# Editing an antibody Fv against ComFB

The target is the late competence development protein ComFB from Oceanospirillales: MTIEADIKNFYENLVVEELYQKNQQQLFETSELEDIACVALNHLPPRYYRHSVDMAFYLSRQELGEMRKKVEEAVEIGIKVVSEKKR

The starting Fv, with its heavy chain (HC) and light chain (LC) each numbered sequentially, is: VH: QVQLVQSGGGLVQPGGSLRVSCAASGFLLSDASMDWVRQAPGKGFEWVGRSDFKALGYTTEYAASVRGRFTISRHTSEDLLYLELNTVKTEDTAVYFCARVGYDLTLLKITYYGFFIWGQGTMVTVSS VL: DIQMTQSPSSVSASVGDRVIITCRASQGISKKLAWYQQKPGRAPRLLIYDASTLFSGVPSRFSGRGSGTEFTLTINSLQPEDFATYYCQQYKSSPVTFGGGTKVEIK

Modelled complex:
């Protein structure tokens, strides 16, 4: 039996956006970005939603700003972890 | 309240230039992918172009009909989006709308959706 | 470019009627289709995206169906505020393109 649900964590979107910004000079390969994302998401609370357009419409400027700050900190942890494994 | 408030527009002669502005409130423009769409009087819609958000480097894309003549730019510290219409033709006569487009972003690609916030529109008339 | 063909171009209907509007894409667009409502002199508003997902605040009498090349917007039990022009729009590929519109008028 398979449950077909389209449930997403909004922090995944924000982590990817932060990684695009941080990797504009292509310092990391895709596999490294995936590892960073995993570490970052494990340091973030879940924020589940079903409809991405509706989520973007209702999310306040203040709430989004607070979420992005958490994401920035979590991604920095992920970068540190992944970079230390390269040494 | 989330809204897009437009200004500018008006009458311009063929070959002339003008700028249409779009002010965002209730969200940061740097978080948003933004499009321009136009509607000629009594007609349907034509997509004009897109300015992607900060994480994608604010890259732009234009419809073939306006590429090289129109420019989309931002003043992100003041949450303003601009459309500069240069070398205008009579077929550019339309109501110009700015709109916020939904998206999902993965490490591999961006996926766009429809326009969930629209400005009120700005009339541009190109006439001798 | 993906051509969007919308039919009918207009519909005369009464309050309480069911109205069905059809949109056809020149090539497959999966479910990457939105529906908009526009009243004269106004900006459009989003009704439905991803062919069938109702946007927030839109009454449940609106529904969308379809995938691939054939799509429908249904208005169950037409209300006075539903007299407007309706547009479909594909966002599968750039440039995004719109149907020609369907004007829903009072009979």
């Amino acid at each position: 039996m398979t449950i077909e649900a389209d449930i997403k964590n909004f922090y995944e979107n924000l982590v990817v956006e932060e990684l695009y910004q941080k990797n504009q000079q292509q310092l990391f390969e895709t596999s490294e970005l995936e590892d960073i994302a995993c570490v970052a998401l494990n340091h973030l609370p879940p924020r589940y939603y079903r409809h991405s357009v509706d989520m973007a419409f209702y999310l306040s400027r203040q709430e989004l700003g607070e979420m992005r700050k958490k994401v920035e900190e979590a991604v920095e942890i992920g970068i540190k972890v992944v970079s230390e494994k390269k040494r | 309240q989330v809204q897009l408030v437009q200004s500018g527009g008006g009458l311009v002669q063929p070959g002339g230039s003008l700028r249409v502005s779009c002010a965002a409130s209730g969200f940061l423009l740097s978080d948003a992918s933004m499009d321009w769409v136009r509607q000629a009087p009594g007609k349907g819609f034509e997509w004009v172009g897109r300015s992607d958000f900060k994480a994608l480097g604010y890259t732009t894309e234009y419809a073939a009909s306006v590429r090289g003549r129109f420019t989309i730019s931002r003043h992100t510290s003041e949450d303003l989006l601009y459309l500069e219409l240069n070398t205008v033709k009579t077929e550019d006569t339309a109501v110009y709308f700015c709109a916020r487009v939904g998206y999902d972003l993965t490490l591999l690609k961006i996926t766009y959706y429809g326009f969930f916030i629209w400005g009120q529109g700005t009339m541009v008339t190109v006439s001798s | 470019d993906i051509q969007m063909t919308q039919s009918p171009s207009s519909v005369s209907a009464s309050v309480g009627d069911r109205v069905i509007i059809t949109c056809r894409a020149s090539q497959g667009i999966s479910k990457k289709l939105a529906w908009y409502q526009q009243k004269p002199g106004r900006a459009p508003r989003l009704l439905i995206y991803d062919a069938s997902t109702l946007f927030s605040g839109v009454p449940s009498r609106f529904s969308g169906r379809g995938s691939g090349t054939e799509f429908t917007l249904t208005i169950n039990s037409l209300q006075p505020e539903d007299f407007a022009t309706y547009y479909c729009q594909q966002y599968k590929s750039s440039p995004v393109t719109f149907g020609g519109g369907t004007k829903v008028e009072i009979k």

All structures and outcomes here are computed, with nothing measured in the laboratory.

## Round 1: HC G26Y/F116M

HC Gly26 in CDR-H1 grazes target Arg61, while HC Phe116 in CDR-H3 lies against target Val53, Ala56 and Phe57. The double edit is predicted to hurt binding, so the starting design remains the reference. The variant cannot be placed reliably. Tyrosine may strain the loop, or methionine may cover the hydrophobic patch less well than a ring.

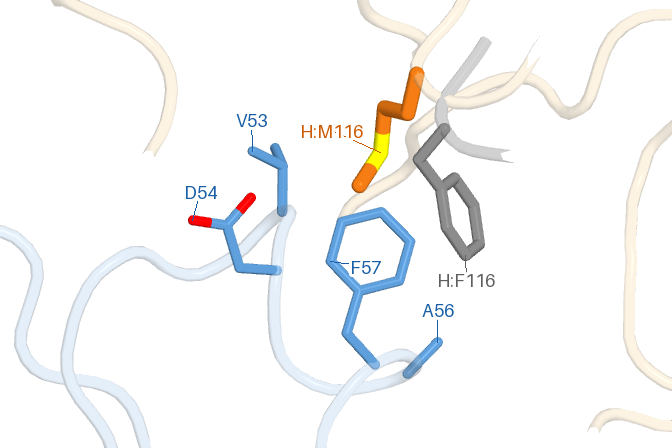
HC F116M beside target Val53, Asp54, Ala56 and Phe57, with the old side chain gray, the new one orange and the target blue. These views use one predicted model apiece and draw its polar contacts as dashes; the text goes by what most predictions agree on, which may be fewer bonds.

## Round 2: HC D31V

HC Asp31 in CDR-H1 touches target Leu64 and forms a salt bridge with Arg68. When valine is introduced, predicted binding is greatly weakened, and the edit is dropped. No dependable pose emerges, but valine cannot hydrogen-bond through its side chain, so Arg68 probably loses a polar partner.

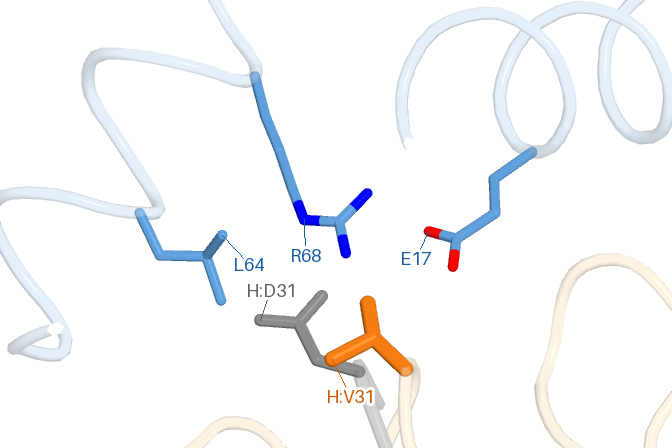
HC D31V with target Glu17, Leu64 and Arg68.

## Round 3: HC L107N

HC Leu107 in CDR-H3 nestles against target Val16, Leu33 and Glu34, and its backbone hydrogen-bonds to Tyr20. Compared with the reference, L107N produces looser predicted binding and is discarded. Its placement is uncertain, though a short polar amide seems a poor match for this largely hydrophobic site.

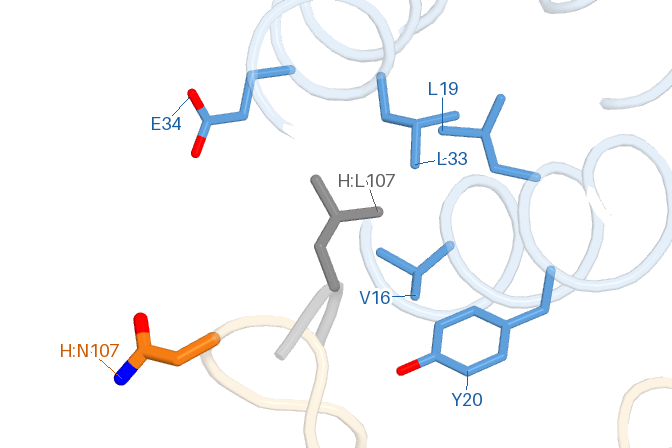
HC L107N, overlaid on the earlier design's pose, with target Val16, Leu19, Tyr20, Leu33 and Glu34.

## Round 4: HC L107Y/LC F55V

The edit at HC Leu107 is paired with one at LC Phe55, a CDR-L2 residue covering target Val53, Asp54 and Phe57. The computed verdict is weaker binding, and the reference stands. With no trustworthy pose, the cause is open: tyrosine may crowd the leucine site, or valine may leave a gap where the phenyl ring lay.

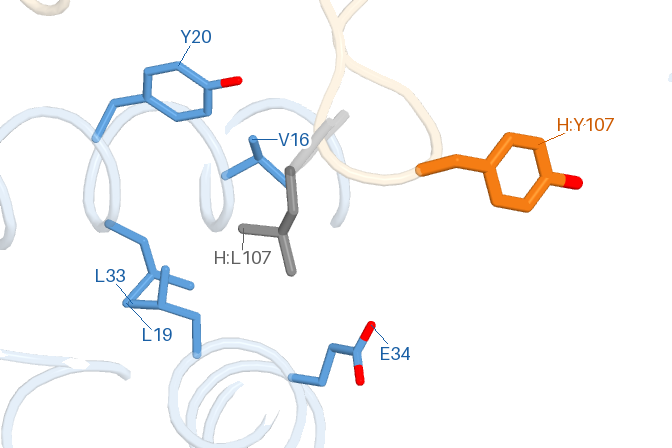
HC L107Y, overlaid on the earlier design's pose, with target Val16, Leu19, Tyr20, Leu33 and Glu34.

## Round 5: LC L54F

LC Leu54 in CDR-L2 only brushes target Asp54. The change is predicted to be neutral for binding and is not kept. Phenylalanine makes the same marginal contact, suggesting that extra bulk here finds little to rest on.

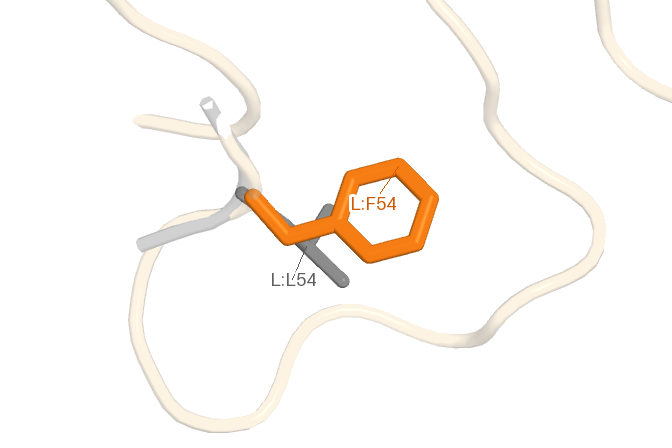
LC L54F, with no target residue near enough to be drawn.

## Round 6: HC D104S/L105F

In CDR-H3, HC Asp104 forms a salt bridge with target Lys8, and HC Leu105 sits against the helix bearing Val16, Glu17 and Tyr20. With both edits introduced, predicted binding falls sharply, and neither is retained. The complex is too uncertain to inspect. Serine removes the charge and phenylalanine changes the shape presented to the helix, so either could be responsible.

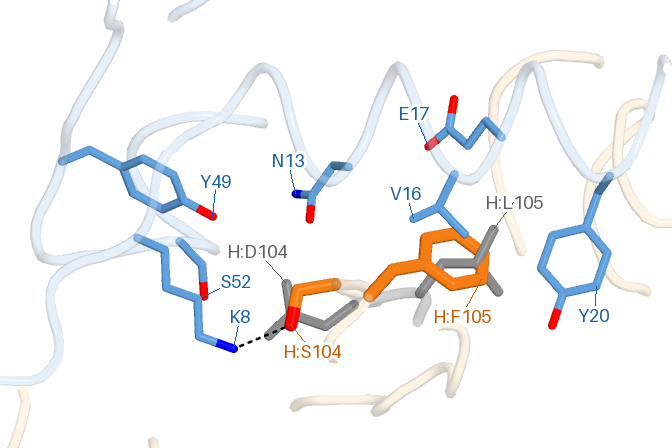
HC D104S/L105F with target Lys8, Asn13, Val16, Glu17, Tyr20, Tyr49 and Ser52.

## Round 7: HC R100Y

HC Arg100, at the base of CDR-H3, just reaches target Ala56. Tyrosine produces looser modelled binding than the reference and is set aside. No reliable pose results, and so slight an original contact does not explain the loss. Arginine may instead help support the loop.

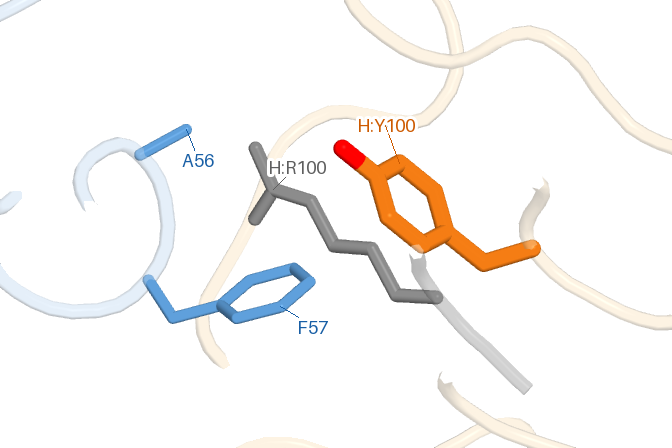
HC R100Y with target Ala56 and Phe57.

## Round 8: HC F27N

HC Phe27 in CDR-H1 hydrogen-bonds to target Arg61 through its backbone. The prediction for F27N is much weaker binding, so phenylalanine stays. The variant's pose is unresolved. Because asparagine has the same backbone groups, a plausible inference is that the ring anchors CDR-H1 within the antibody.

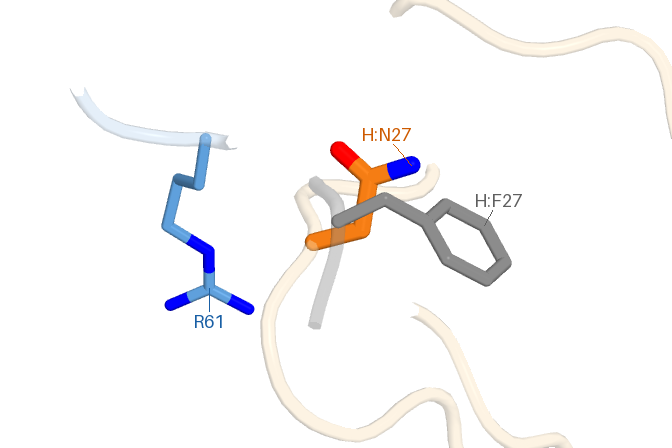
HC F27N, overlaid on the earlier design's pose, with target Arg61.

## Round 9: LC Y49R

The framework residue LC Tyr49 rests on target Val53 and hydrogen-bonds to Asp54. The change is expected to hurt binding and is dropped. Arginine could in principle pair with Asp54, but no convincing pose appears. The flat tyrosine ring probably suits Val53 better than a flexible, charged chain.

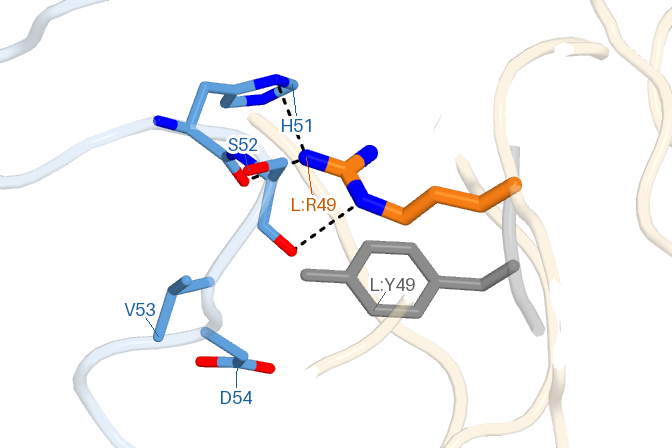
LC Y49R with target His51, Ser52, Val53 and Asp54.

## Round 10: HC D31Q/LC T53Y

HC Asp31 pairs with target Arg68 and touches Leu64, while LC Thr53 in CDR-L2 meets target His51. When both are replaced, predicted binding is essentially unchanged, and the reference stands.

HC Gln31 lies against Arg68 and hydrogen-bonds to it, and LC Tyr53 still touches His51. Elsewhere, HC Asp104 gains hydrogen bonds to target Asn13 and Tyr49, and the HC Leu105 backbone gains one to Asn13, but HC Asp79 loses its salt bridge to target Arg61. A neutral polar partner may suffice for Arg68, although opposing effects could be cancelling.

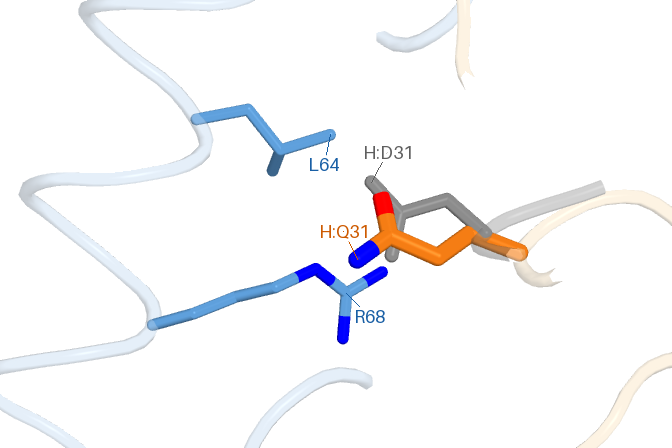
HC D31Q with target Leu64 and Arg68.

## Round 11: HC L28D

HC Leu28 in CDR-H1 leans on target Arg61. Compared with the reference, L28D produces tighter predicted binding, and this variant becomes the new reference. Aspartate preserves the contact and adds a salt bridge. The likely benefit is a complementary charge beside the arginine, which leucine cannot supply.

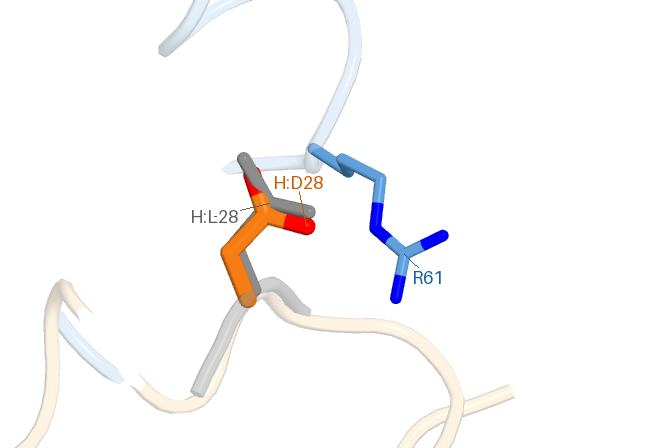
HC L28D with target Arg61.

## Round 12: HC D31H

In the current reference, HC Asp31 retains its salt bridge to target Arg68. The computed outcome for histidine is improved binding, and D31H is carried forward with L28D.

HC His31 touches and hydrogen-bonds to both target Glu17 and Arg68. Its ring can donate and accept hydrogen bonds, which probably suits these opposite charges better than valine or aspartate. The backbones of HC Lys54 and Ala55 also reach target Gln24, and HC Leu107 adds target Leu19. However, HC Tyr103 stops packing against Glu17, and HC Asp28 loses its contacts with Arg61, so the improved design no longer shows the bridge just gained.

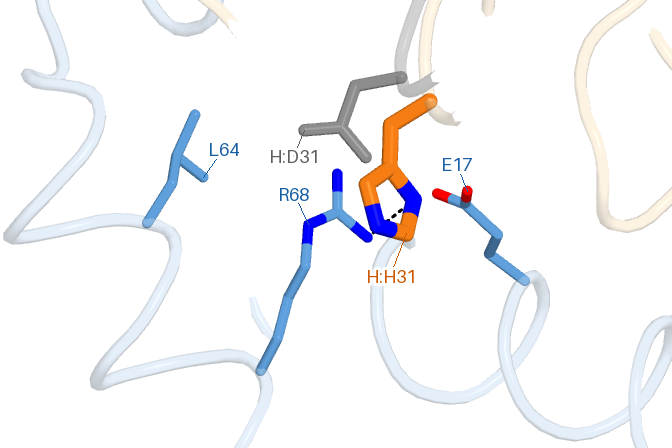
HC D31H with target Glu17, Leu64 and Arg68.

## Round 13: LC T53V

LC Thr53 lies against His51 in a target loop. The change is neutral for predicted binding and is not adopted. Valine, similar in shape, keeps the contact, implying that the threonine hydroxyl contributes little.

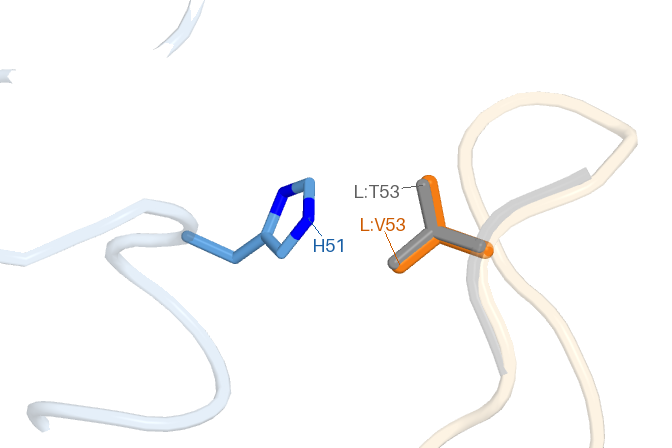
LC T53V with target His51.

## Round 14: HC T106I/L107I

In CDR-H3, the HC Thr106 backbone hydrogen-bonds to target Tyr20, and HC Leu107 contacts target Val16, Leu19, Leu33 and Glu34. When both become isoleucine, modelled binding is weakened, and the pair is discarded.

The backbone bond survives, but HC Ile107 misses Leu19 and HC Tyr103 loses its hydrogen bond to target Glu17. New contacts from HC Asp104 to target Asn13 and HC Leu108 to target Thr30 evidently do not compensate. Branching near the backbone may alter the fit at 107, though neither edit is isolated.

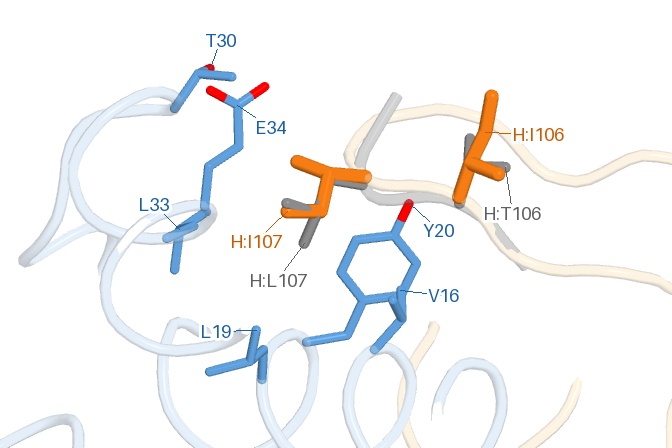
HC T106I/L107I with target Val16, Leu19, Tyr20, Thr30, Leu33 and Glu34.

## Round 15: HC L107P

HC Leu107, with the same four target neighbors, is now edited alone. Proline produces looser predicted binding, and the reference is kept. It touches Val16 and Glu34 but reaches neither Leu19 nor Leu33. HC Asp104 and Leu105 gain hydrogen bonds to target Asn13, and HC Leu108 meets target Thr30. Taken together, the variants at 107 suggest that leucine's length and shape matter along with its hydrophobicity.

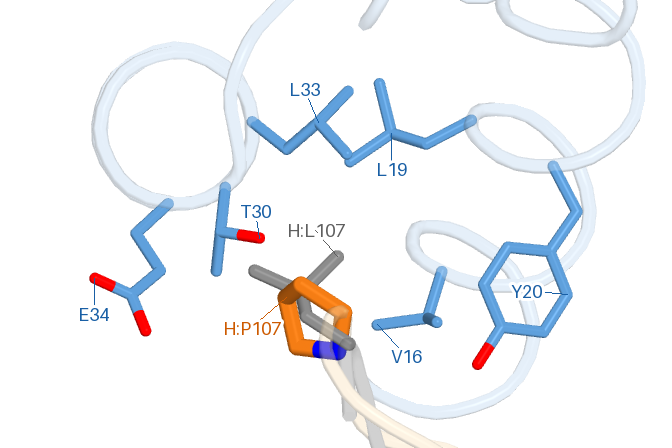
HC L107P with target Val16, Leu19, Tyr20, Thr30, Leu33 and Glu34.

## Round 16: HC R100W/T106V

HC Arg100 skims target Ala56, and HC Thr106 makes its backbone bond to target Tyr20. The prediction is weaker binding than the reference, so both edits are dropped. HC Trp100 settles against Ala56 and Phe57, but HC Val106 has no persistent target contact and HC Leu107 loses target Leu19. As with R100Y, an aromatic residue may disturb the loop's base, although T106V could also account for the loss.

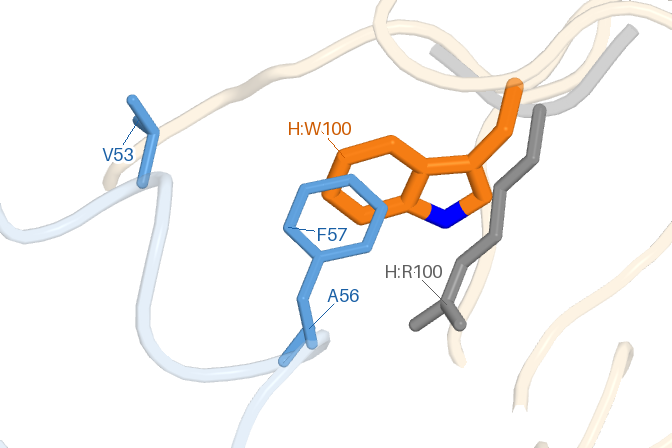
HC R100W with target Val53, Ala56 and Phe57.

## Round 17: HC G57P/G102P

HC Gly57 in CDR-H2 has a glancing contact with target Gln24, as does HC Gly102 in CDR-H3 with target Val53. The double edit is predicted to help binding and joins the reference.

HC Pro57 remains peripheral, while HC Pro102 packs against Val53. HC Tyr103 regains packing with target Glu17, the HC Leu105 backbone bonds to Asn13, and HC Ile110 meets Tyr20. Three contacts lapse: HC Lys54 with target Gln24, HC Ala55 with Glu17, and HC Leu107 with Leu19. Proline restricts a backbone that glycine leaves flexible, so stiffer loops and added hydrophobic contact may both contribute. Neither edit can be credited alone.

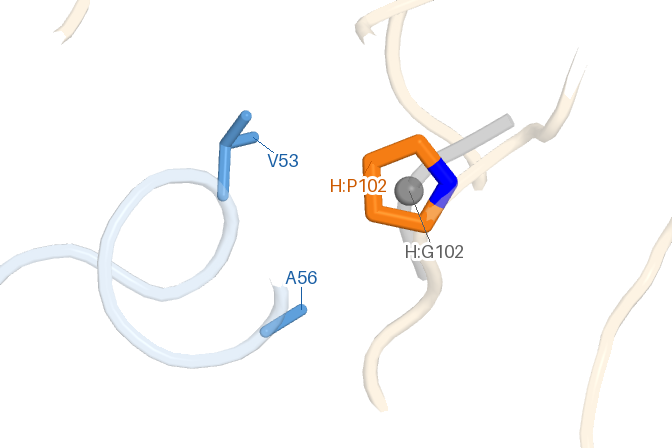
HC G102P with target Val53 and Ala56.

## Round 18: LC Y49D

LC Tyr49 lies against target Val53 and Asp54 and hydrogen-bonds to the latter. When aspartate is introduced, predicted binding is weakened, and the edit is not kept. LC Asp49 makes no lasting contact, and LC Ser56 loses its backbone bond to target Asp54. Charge repulsion may contribute, but arginine also fares poorly here, which points to loss of the tyrosine ring and hydroxyl as the shared cause.

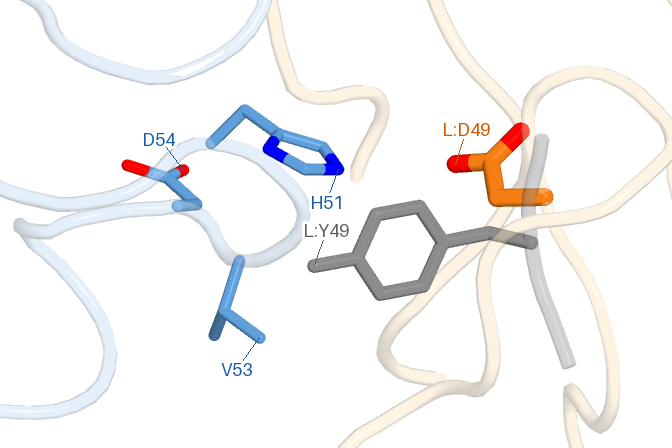
LC Y49D with target His51, Val53 and Asp54.

## The resulting design

The best design carries HC L28D/D31H/G57P/G102P and the original LC: VH: QVQLVQSGGGLVQPGGSLRVSCAASGFDLSHASMDWVRQAPGKGFEWVGRSDFKALPYTTEYAASVRGRFTISRHTSEDLLYLELNTVKTEDTAVYFCARVPYDLTLLKITYYGFFIWGQGTMVTVSS VL: DIQMTQSPSSVSASVGDRVIITCRASQGISKKLAWYQQKPGRAPRLLIYDASTLFSGVPSRFSGRGSGTEFTLTINSLQPEDFATYYCQQYKSSPVTFGGGTKVEIK

It is predicted to bind far better than the starting Fv, with moderate confidence in the modelled interface.

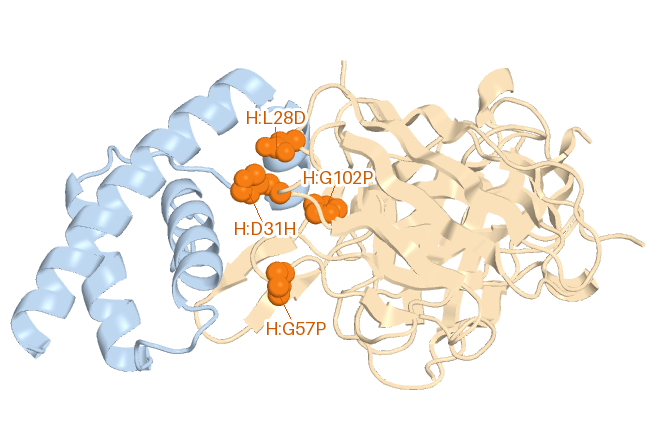
The whole final complex, with the target pale blue, the binder pale orange and side chains that differ from the start as orange spheres.

## What ComFB wants from a binder

The predictions favor hydrophobic cover on two helical surfaces. Around target Val16, Tyr20 and Leu33, this comes from HC Leu105, Leu107 and Ile110, with HC Leu56 also on Tyr20. Every variant replacing Leu107 fares worse. Around target Val53, Ala56 and Phe57, it comes chiefly from rings: HC Pro102, Tyr113 and Phe116, and LC Tyr49 and Phe55. Support for individual residues is weaker where they are only edited in pairs or never edited.

At the charged target positions, the predictions favor polar partners: HC His31 between Glu17 and Arg68, HC Tyr103 at Glu17, HC Asp104 at Lys8, HC Asp79 at Arg61, and LC Tyr49 and Ser56 at Asp54. Aspartate is also favored at HC 28, although its salt bridge does not persist, as is the proline pair at HC 57 and 102.

The predictions argue against valine at HC 31, either charge at LC 49, and aromatic replacements for HC Arg100. They also favor keeping HC Phe27, whose side chain seems to matter even though its target contact is through the backbone. LC 53 and 54 tolerate the edits tried but show no predicted gain.